Biochemist: The target is a YopX family protein from Clostridium, possibly just one domain of it, and the binder is a nanobody.

Target: MKAKDFTLKVVNEIEDNNFEILNFKPYMSYESFIGCILGGAEILRPTGITDVGGDMIYENYIIEVEELIGDKRKYKCIVQYNDSKARFEAKEIRKDMKYIHVFEILNSLCKLKIIGNIYQNPKLLK

Starting nanobody: EVQLLESGGGLVQPGGSLRLSCAASGRTSSIKNVGWFRQAPGKGREFVATIRKLDGSTYYGDSVKGRFTISRDNSKNTAYLQMNSLRAEDTAVYYCAAGGLYVIYEDDPEEYAYWGQGTQVTVSS

Backbone model:
């Protein structure tokens, strides 16, 4: 992994329910990064997997999934890290049933497209 | 590393009201949802209500919709459950629960990583 590929995403609340996502790389201002962490800002983990446009998918991103085989469904998921199983998962955004995918397997079978995140795009969760 | 403390339980007559509180301490910045579940003797845990920290949205179980209201006070790291028009079937131990992830499946207790000890609510004529 090269240093330029190590980008941390930090969730910064500007005002009530108004969020920005800051990009921090290891070679940038260390003082600003530590100030965010000491202030309790959330850090988003990269999954190591890119979407169809080549953009890195991070935890708490919302993705559109297009299945290429089987029922050929198209749906939205939230990307989350499961600490107890030490893996990323994609949870379908739906009310009628619970459906959780192992993220690596989902990526191997489907086209993934970033469509937002839970902080800036809450309407995608409804 | 998150601790939840319920308070406000007790004995109340049918038709009465009660307000439960859930105070969170520890690493409270990791909390994304706070909710309430209840368990009557010999039954499984039933989803009551949840509120999302991020946007304030609320969800209720069908049996309490219209009678119970969940709210939160961000400055106090405290969630509240206002219970109105109480009935005998509302008698249960009420548990506060908190999720460290954005909770998609609101009524699933596996979505909630942290749990309080419970507070007894008894509705008797």

What is the site like?

Structural biologist: It spans strands, loops and some helix, mixing hydrophobic residues such as F19, I78 and I118 with the charged E42, K91 and K98. Numbering runs sequentially along each chain, without an antibody scheme. All structures and binding effects here are computed from modelled interfaces, not measured.

Biochemist: Taking that nanobody as the baseline, what does S29→P do in CDR1?

Structural biologist: It is predicted to weaken binding sharply. S29 only grazes target G40, yet with proline no reliable pose emerges. Proline may restrict the loop's shape.

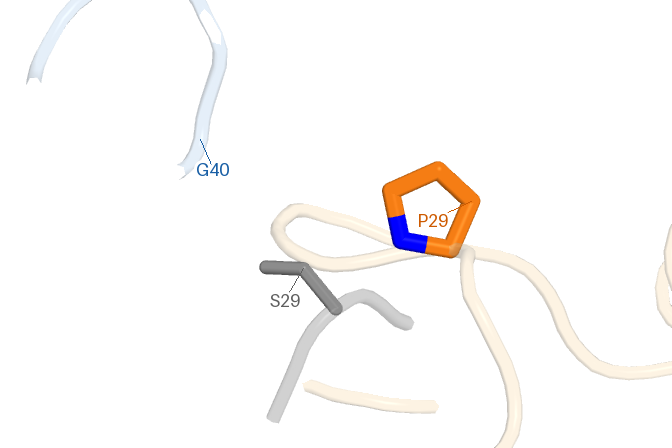
S29→P overlaid on the baseline pose near target G40, with the old side chain gray, the new one orange and target residues blue. Here and below, any dashes link polar atoms that lie close in one sampled model; the text goes by what most predictions agree on, which may be fewer bonds.

Biochemist: And L54→M/S57→T, in CDR2?

Structural biologist: Predicted affinity is lower. L54 rests against target F19, I118 and Y119. Methionine gains a backbone hydrogen bond to target N17 but loses F19, perhaps a poor trade. Neither residue at 57 makes steady contact.

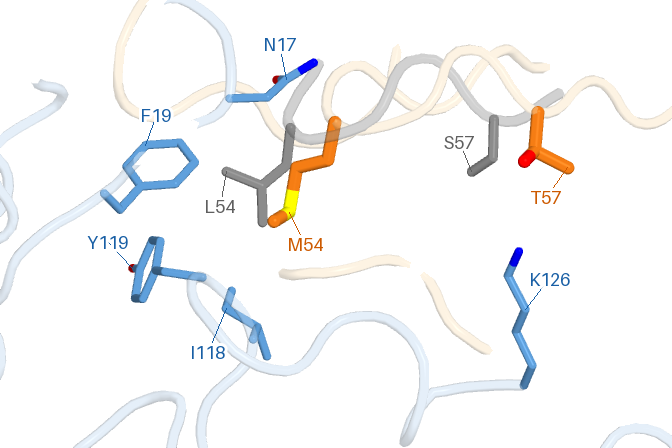
L54→M/S57→T with target N17, F19, I118 and Y119.

Biochemist: What about S29→T/K32→I?

Structural biologist: That variant is much less likely to bind, by the model, and its placement is uncertain. Isoleucine cannot reproduce K32's salt bridge to target E42, though either substitution could be responsible.

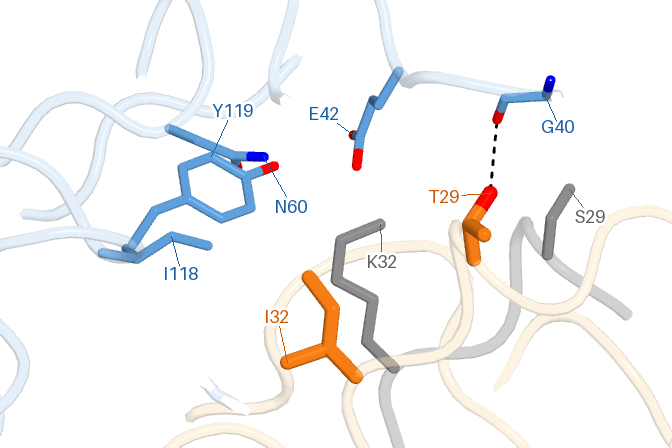
S29→T/K32→I with target G40, E42 and I118.

Biochemist: Suppose it is S29→T/S57→R instead?

Structural biologist: The predicted effect is negative, with no dependable pose. Both serines have little or no contact with the target, so their contacts don't explain it.

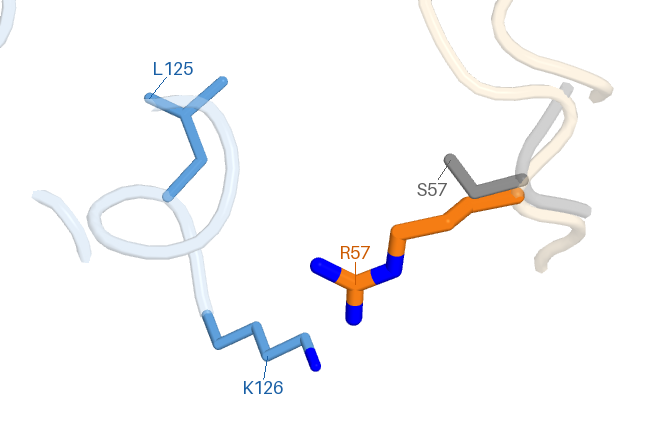
S57→R with target L125 and K126.

Biochemist: In CDR3, how does L101→N/I104→V fare?

Structural biologist: It is predicted to improve binding and becomes the baseline. Asparagine keeps leucine's packing against target Q80 and adds a hydrogen bond to the backbone of Y81. The smaller valine lies against target K91, whereas isoleucine touched I78. An amide plausibly suits exposed strand backbone, but the two substitutions aren't tested separately.

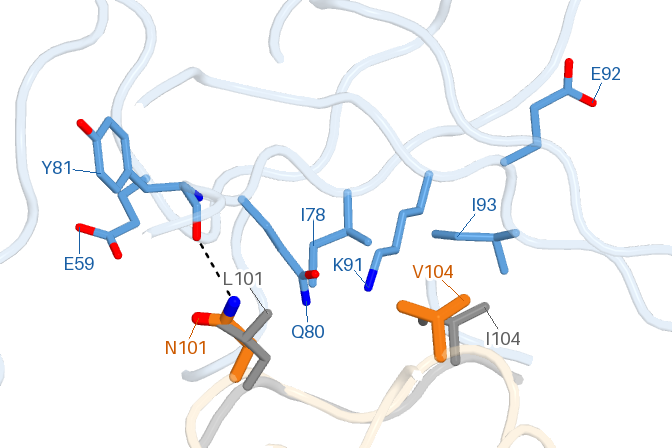
L101→N/I104→V with target I78, Q80, Y81 and K91.

Biochemist: From there, K32→P/V104→D?

Structural biologist: Predicted affinity is far lower, and the model cannot settle on a pose. Proline removes the charge that pairs with target E42, while aspartate puts a charge where valine packed against target K91. Either might be costly.

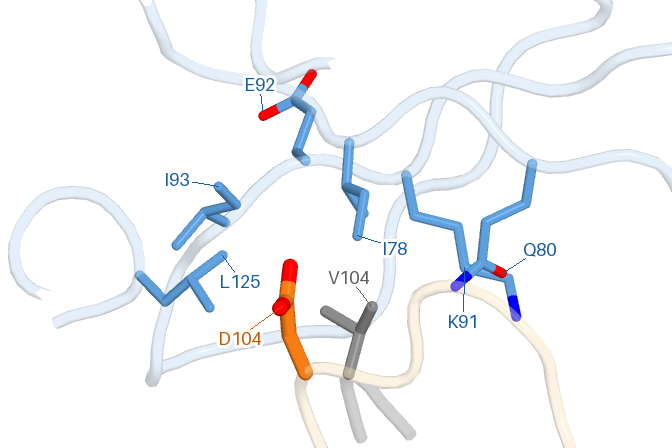
V104→D overlaid on the baseline pose, with target I78, Q80 and K91.

Biochemist: What happens with L54→I/Y105→S?

Structural biologist: The pair is predicted to impair binding severely. Isoleucine keeps leucine's partners, so suspicion falls on serine. Y105 lies against target K91, K98 and I100 and hydrogen-bonds to the backbone of E92 and Y99; serine merely brushes K98. Nanobody Y102 also loses target I118, and new contacts elsewhere apparently don't compensate.

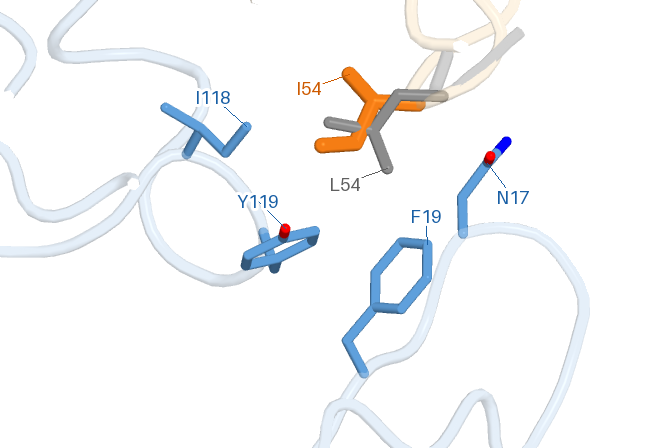
L54→I with target F19, I118 and Y119.

Biochemist: And S29→K/E111→S?

Structural biologist: The predicted effect is strongly negative, leaving no trustworthy pose. Serine cannot replace E111's salt bridge to target K91, but the bulky lysine in CDR1 may contribute too.

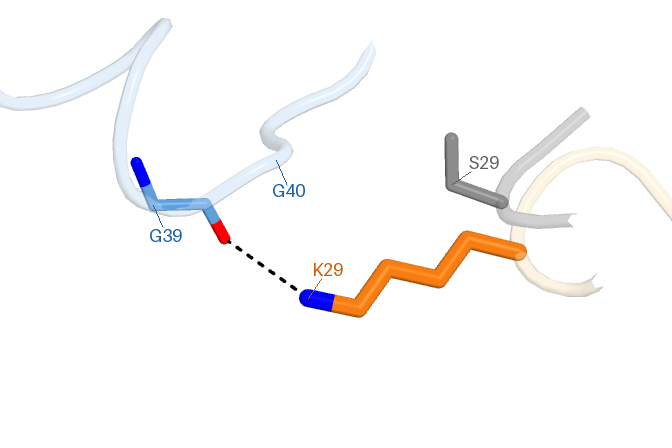
S29→K with target G39 and G40.

Biochemist: How about L54→Y/E111→R?

Structural biologist: By the model, it is far less likely to bind, and its position is unresolved. Arginine turns the attraction to target K91 into potential repulsion, and tyrosine may crowd the patch that leucine fits.

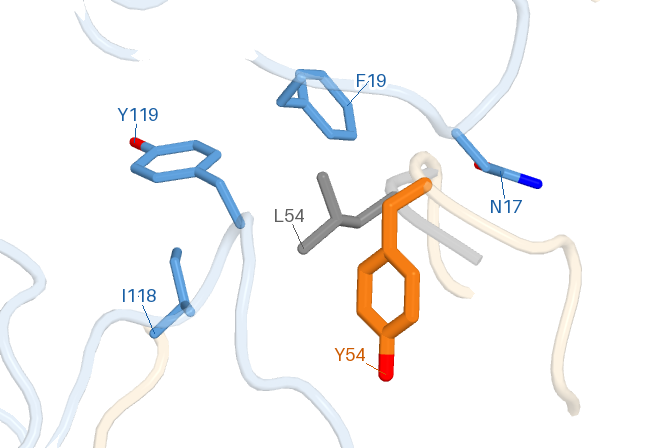
L54→Y overlaid on the baseline pose, with target F19, I118 and Y119.

Biochemist: What comes of L54→I/N101→R?

Structural biologist: It is predicted to weaken binding. Isoleucine again preserves the hydrophobic contacts, and arginine keeps asparagine's contacts with target Q80 and Y81. However, it brings positive charge close to target K91, the likeliest cost.

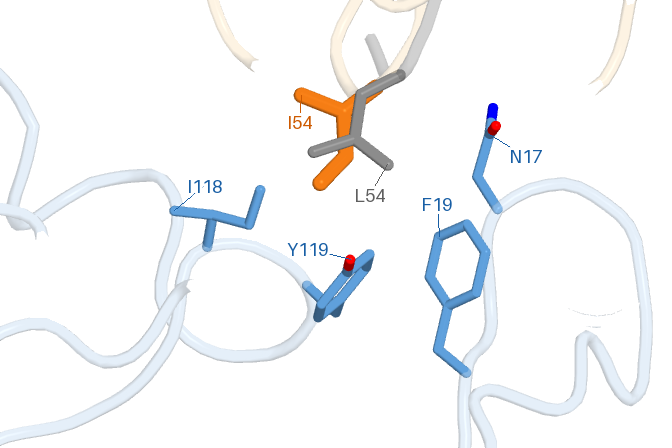
L54→I beside target N17, F19, I118 and Y119.

Biochemist: And L54→K alone?

Structural biologist: Predicted affinity is lower. Lysine leaves target F19, I118 and Y119 for N17, suggesting that this patch prefers a nonpolar partner. Farther off, nanobody N101 trades its hydrogen bond to target Y81 for one to N60, and nanobody E110 loses a salt bridge to target K98.

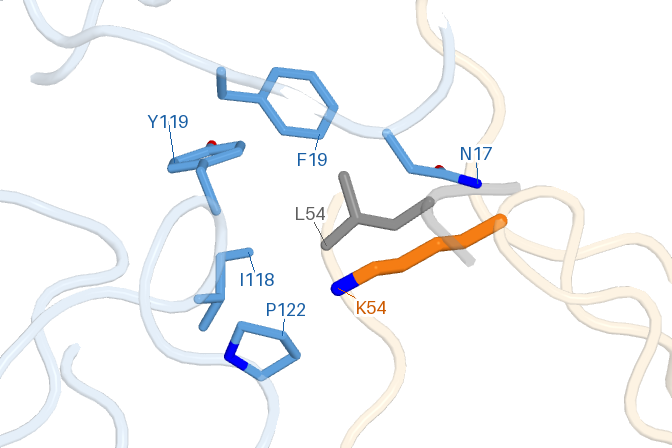
L54→K with target N17, F19, I118 and Y119.

Biochemist: What does K32→R/Y102→T do?

Structural biologist: It is predicted to impair binding greatly, with no convincing pose. Arginine retains the charge, whereas threonine lacks the ring that Y102 lays against target I78, I118 and L125. I suspect the missing ring, though it isn't isolated.

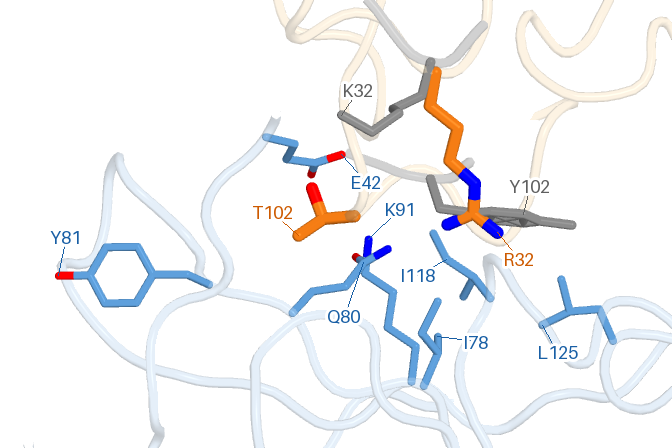
K32→R/Y102→T overlaid on the baseline pose, with target E42, I78, I118 and L125.

Biochemist: And Y105→I/D108→N?

Structural biologist: That is much less likely to bind, by the model. Isoleucine still touches target K98 and I100 but loses K91 and, lacking a hydroxyl, tyrosine's hydrogen bonds. Neutral asparagine gives up D108's salt bridge to target K98. The pose shifts, and nanobody E110 loses that lysine too.

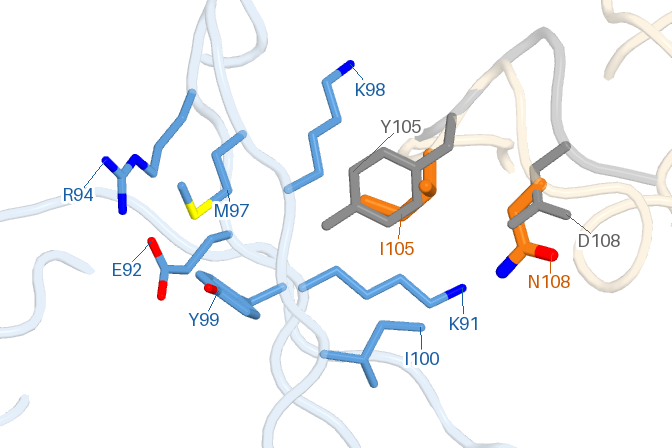
Y105→I/D108→N with target K91, E92, K98, Y99 and I100.

Biochemist: How does N101→L/Y102→H compare?

Structural biologist: Its predicted affinity is much lower, and no pose is reliable. Leucine cannot make asparagine's hydrogen bond to target Y81. But the starting design docks with leucine there, which points toward histidine, smaller and more polar than tyrosine, as a poor match for the hydrophobic surface.

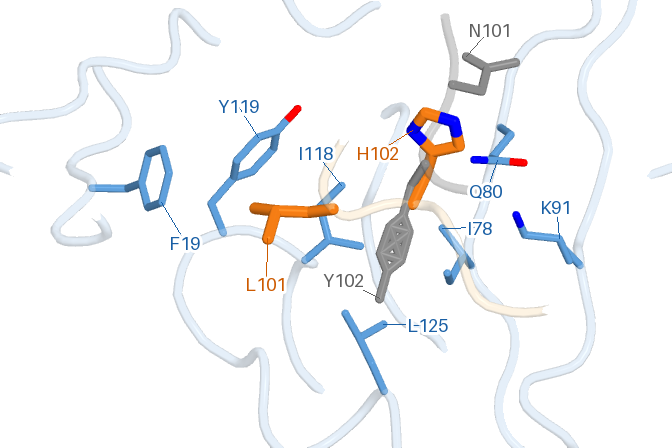
N101→L/Y102→H overlaid on the baseline pose, with target I78, Q80, I118 and L125.

Biochemist: What about D55→Y/P109→E?

Structural biologist: This is predicted to strengthen binding, so it becomes the baseline. D55 hardly reaches target N17. Tyrosine packs against target N17, F19, Y119 and P122, with hydrogen bonds to N17 and the backbone of Y119. Position 109 makes no steady contact either way, and nanobody K32 loses its salt bridge. The added aromatic packing is the probable gain, though the substitutions come together.

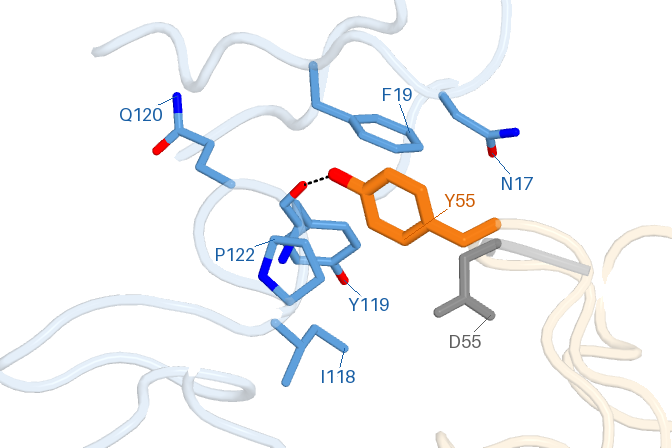
D55→Y with target N17, F19, Y119 and P122.

Biochemist: And G99→A, in CDR3?

Structural biologist: The predicted effect is positive, and it is carried forward. Neither residue holds a contact with the target, so alanine may act by shaping the loop. Nanobody K32 and Y102 now pack against target E42, with Y102 also hydrogen-bonding to it. Y102 leaves target I78 and L125, and nanobody Y55's backbone loses its hydrogen bond to target N17.

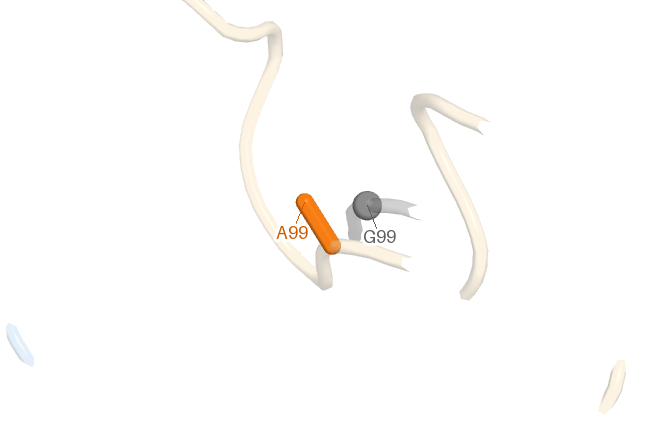
G99→A, with no target residue near enough to be drawn.

Biochemist: Which design comes out best overall?

Structural biologist: The one carrying D55→Y/G99→A/L101→N/I104→V/P109→E. Its predicted affinity is far higher than the starting design's, and its interface is confidently modelled.

Final nanobody: EVQLLESGGGLVQPGGSLRLSCAASGRTSSIKNVGWFRQAPGKGREFVATIRKLYGSTYYGDSVKGRFTISRDNSKNTAYLQMNSLRAEDTAVYYCAAAGNYVVYEDDEEEYAYWGQGTQVTVSS

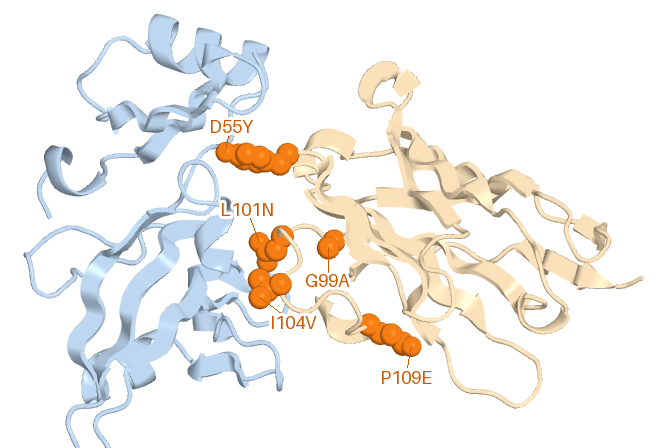
The final complex, with the target pale blue, the nanobody pale orange and the side chains that differ from the start as orange spheres.

Biochemist: So what does this target want from a binder?

Structural biologist: The predictions favor leucine at nanobody position 54 and tyrosine at 55, covering the target's patch around F19 and Y119. In CDR3 they favor alanine at 99, asparagine at 101 to reach target Y81's backbone, and valine at 104 against target I78 and K91. Tyrosines at 102 and 105 supply both packing and hydrogen bonds. Acidic side chains at 108, 110 and 111 complement target K98 and K91, while nanobody K32 stays against target E42, although its salt bridge appears dispensable.

They disfavor proline at nanobody position 29 and lysine at 54. Less certainly, since the evidence comes from paired substitutions, they argue against shrinking the CDR3 tyrosines, neutralizing the acidic side chains or placing positive charge near target K91.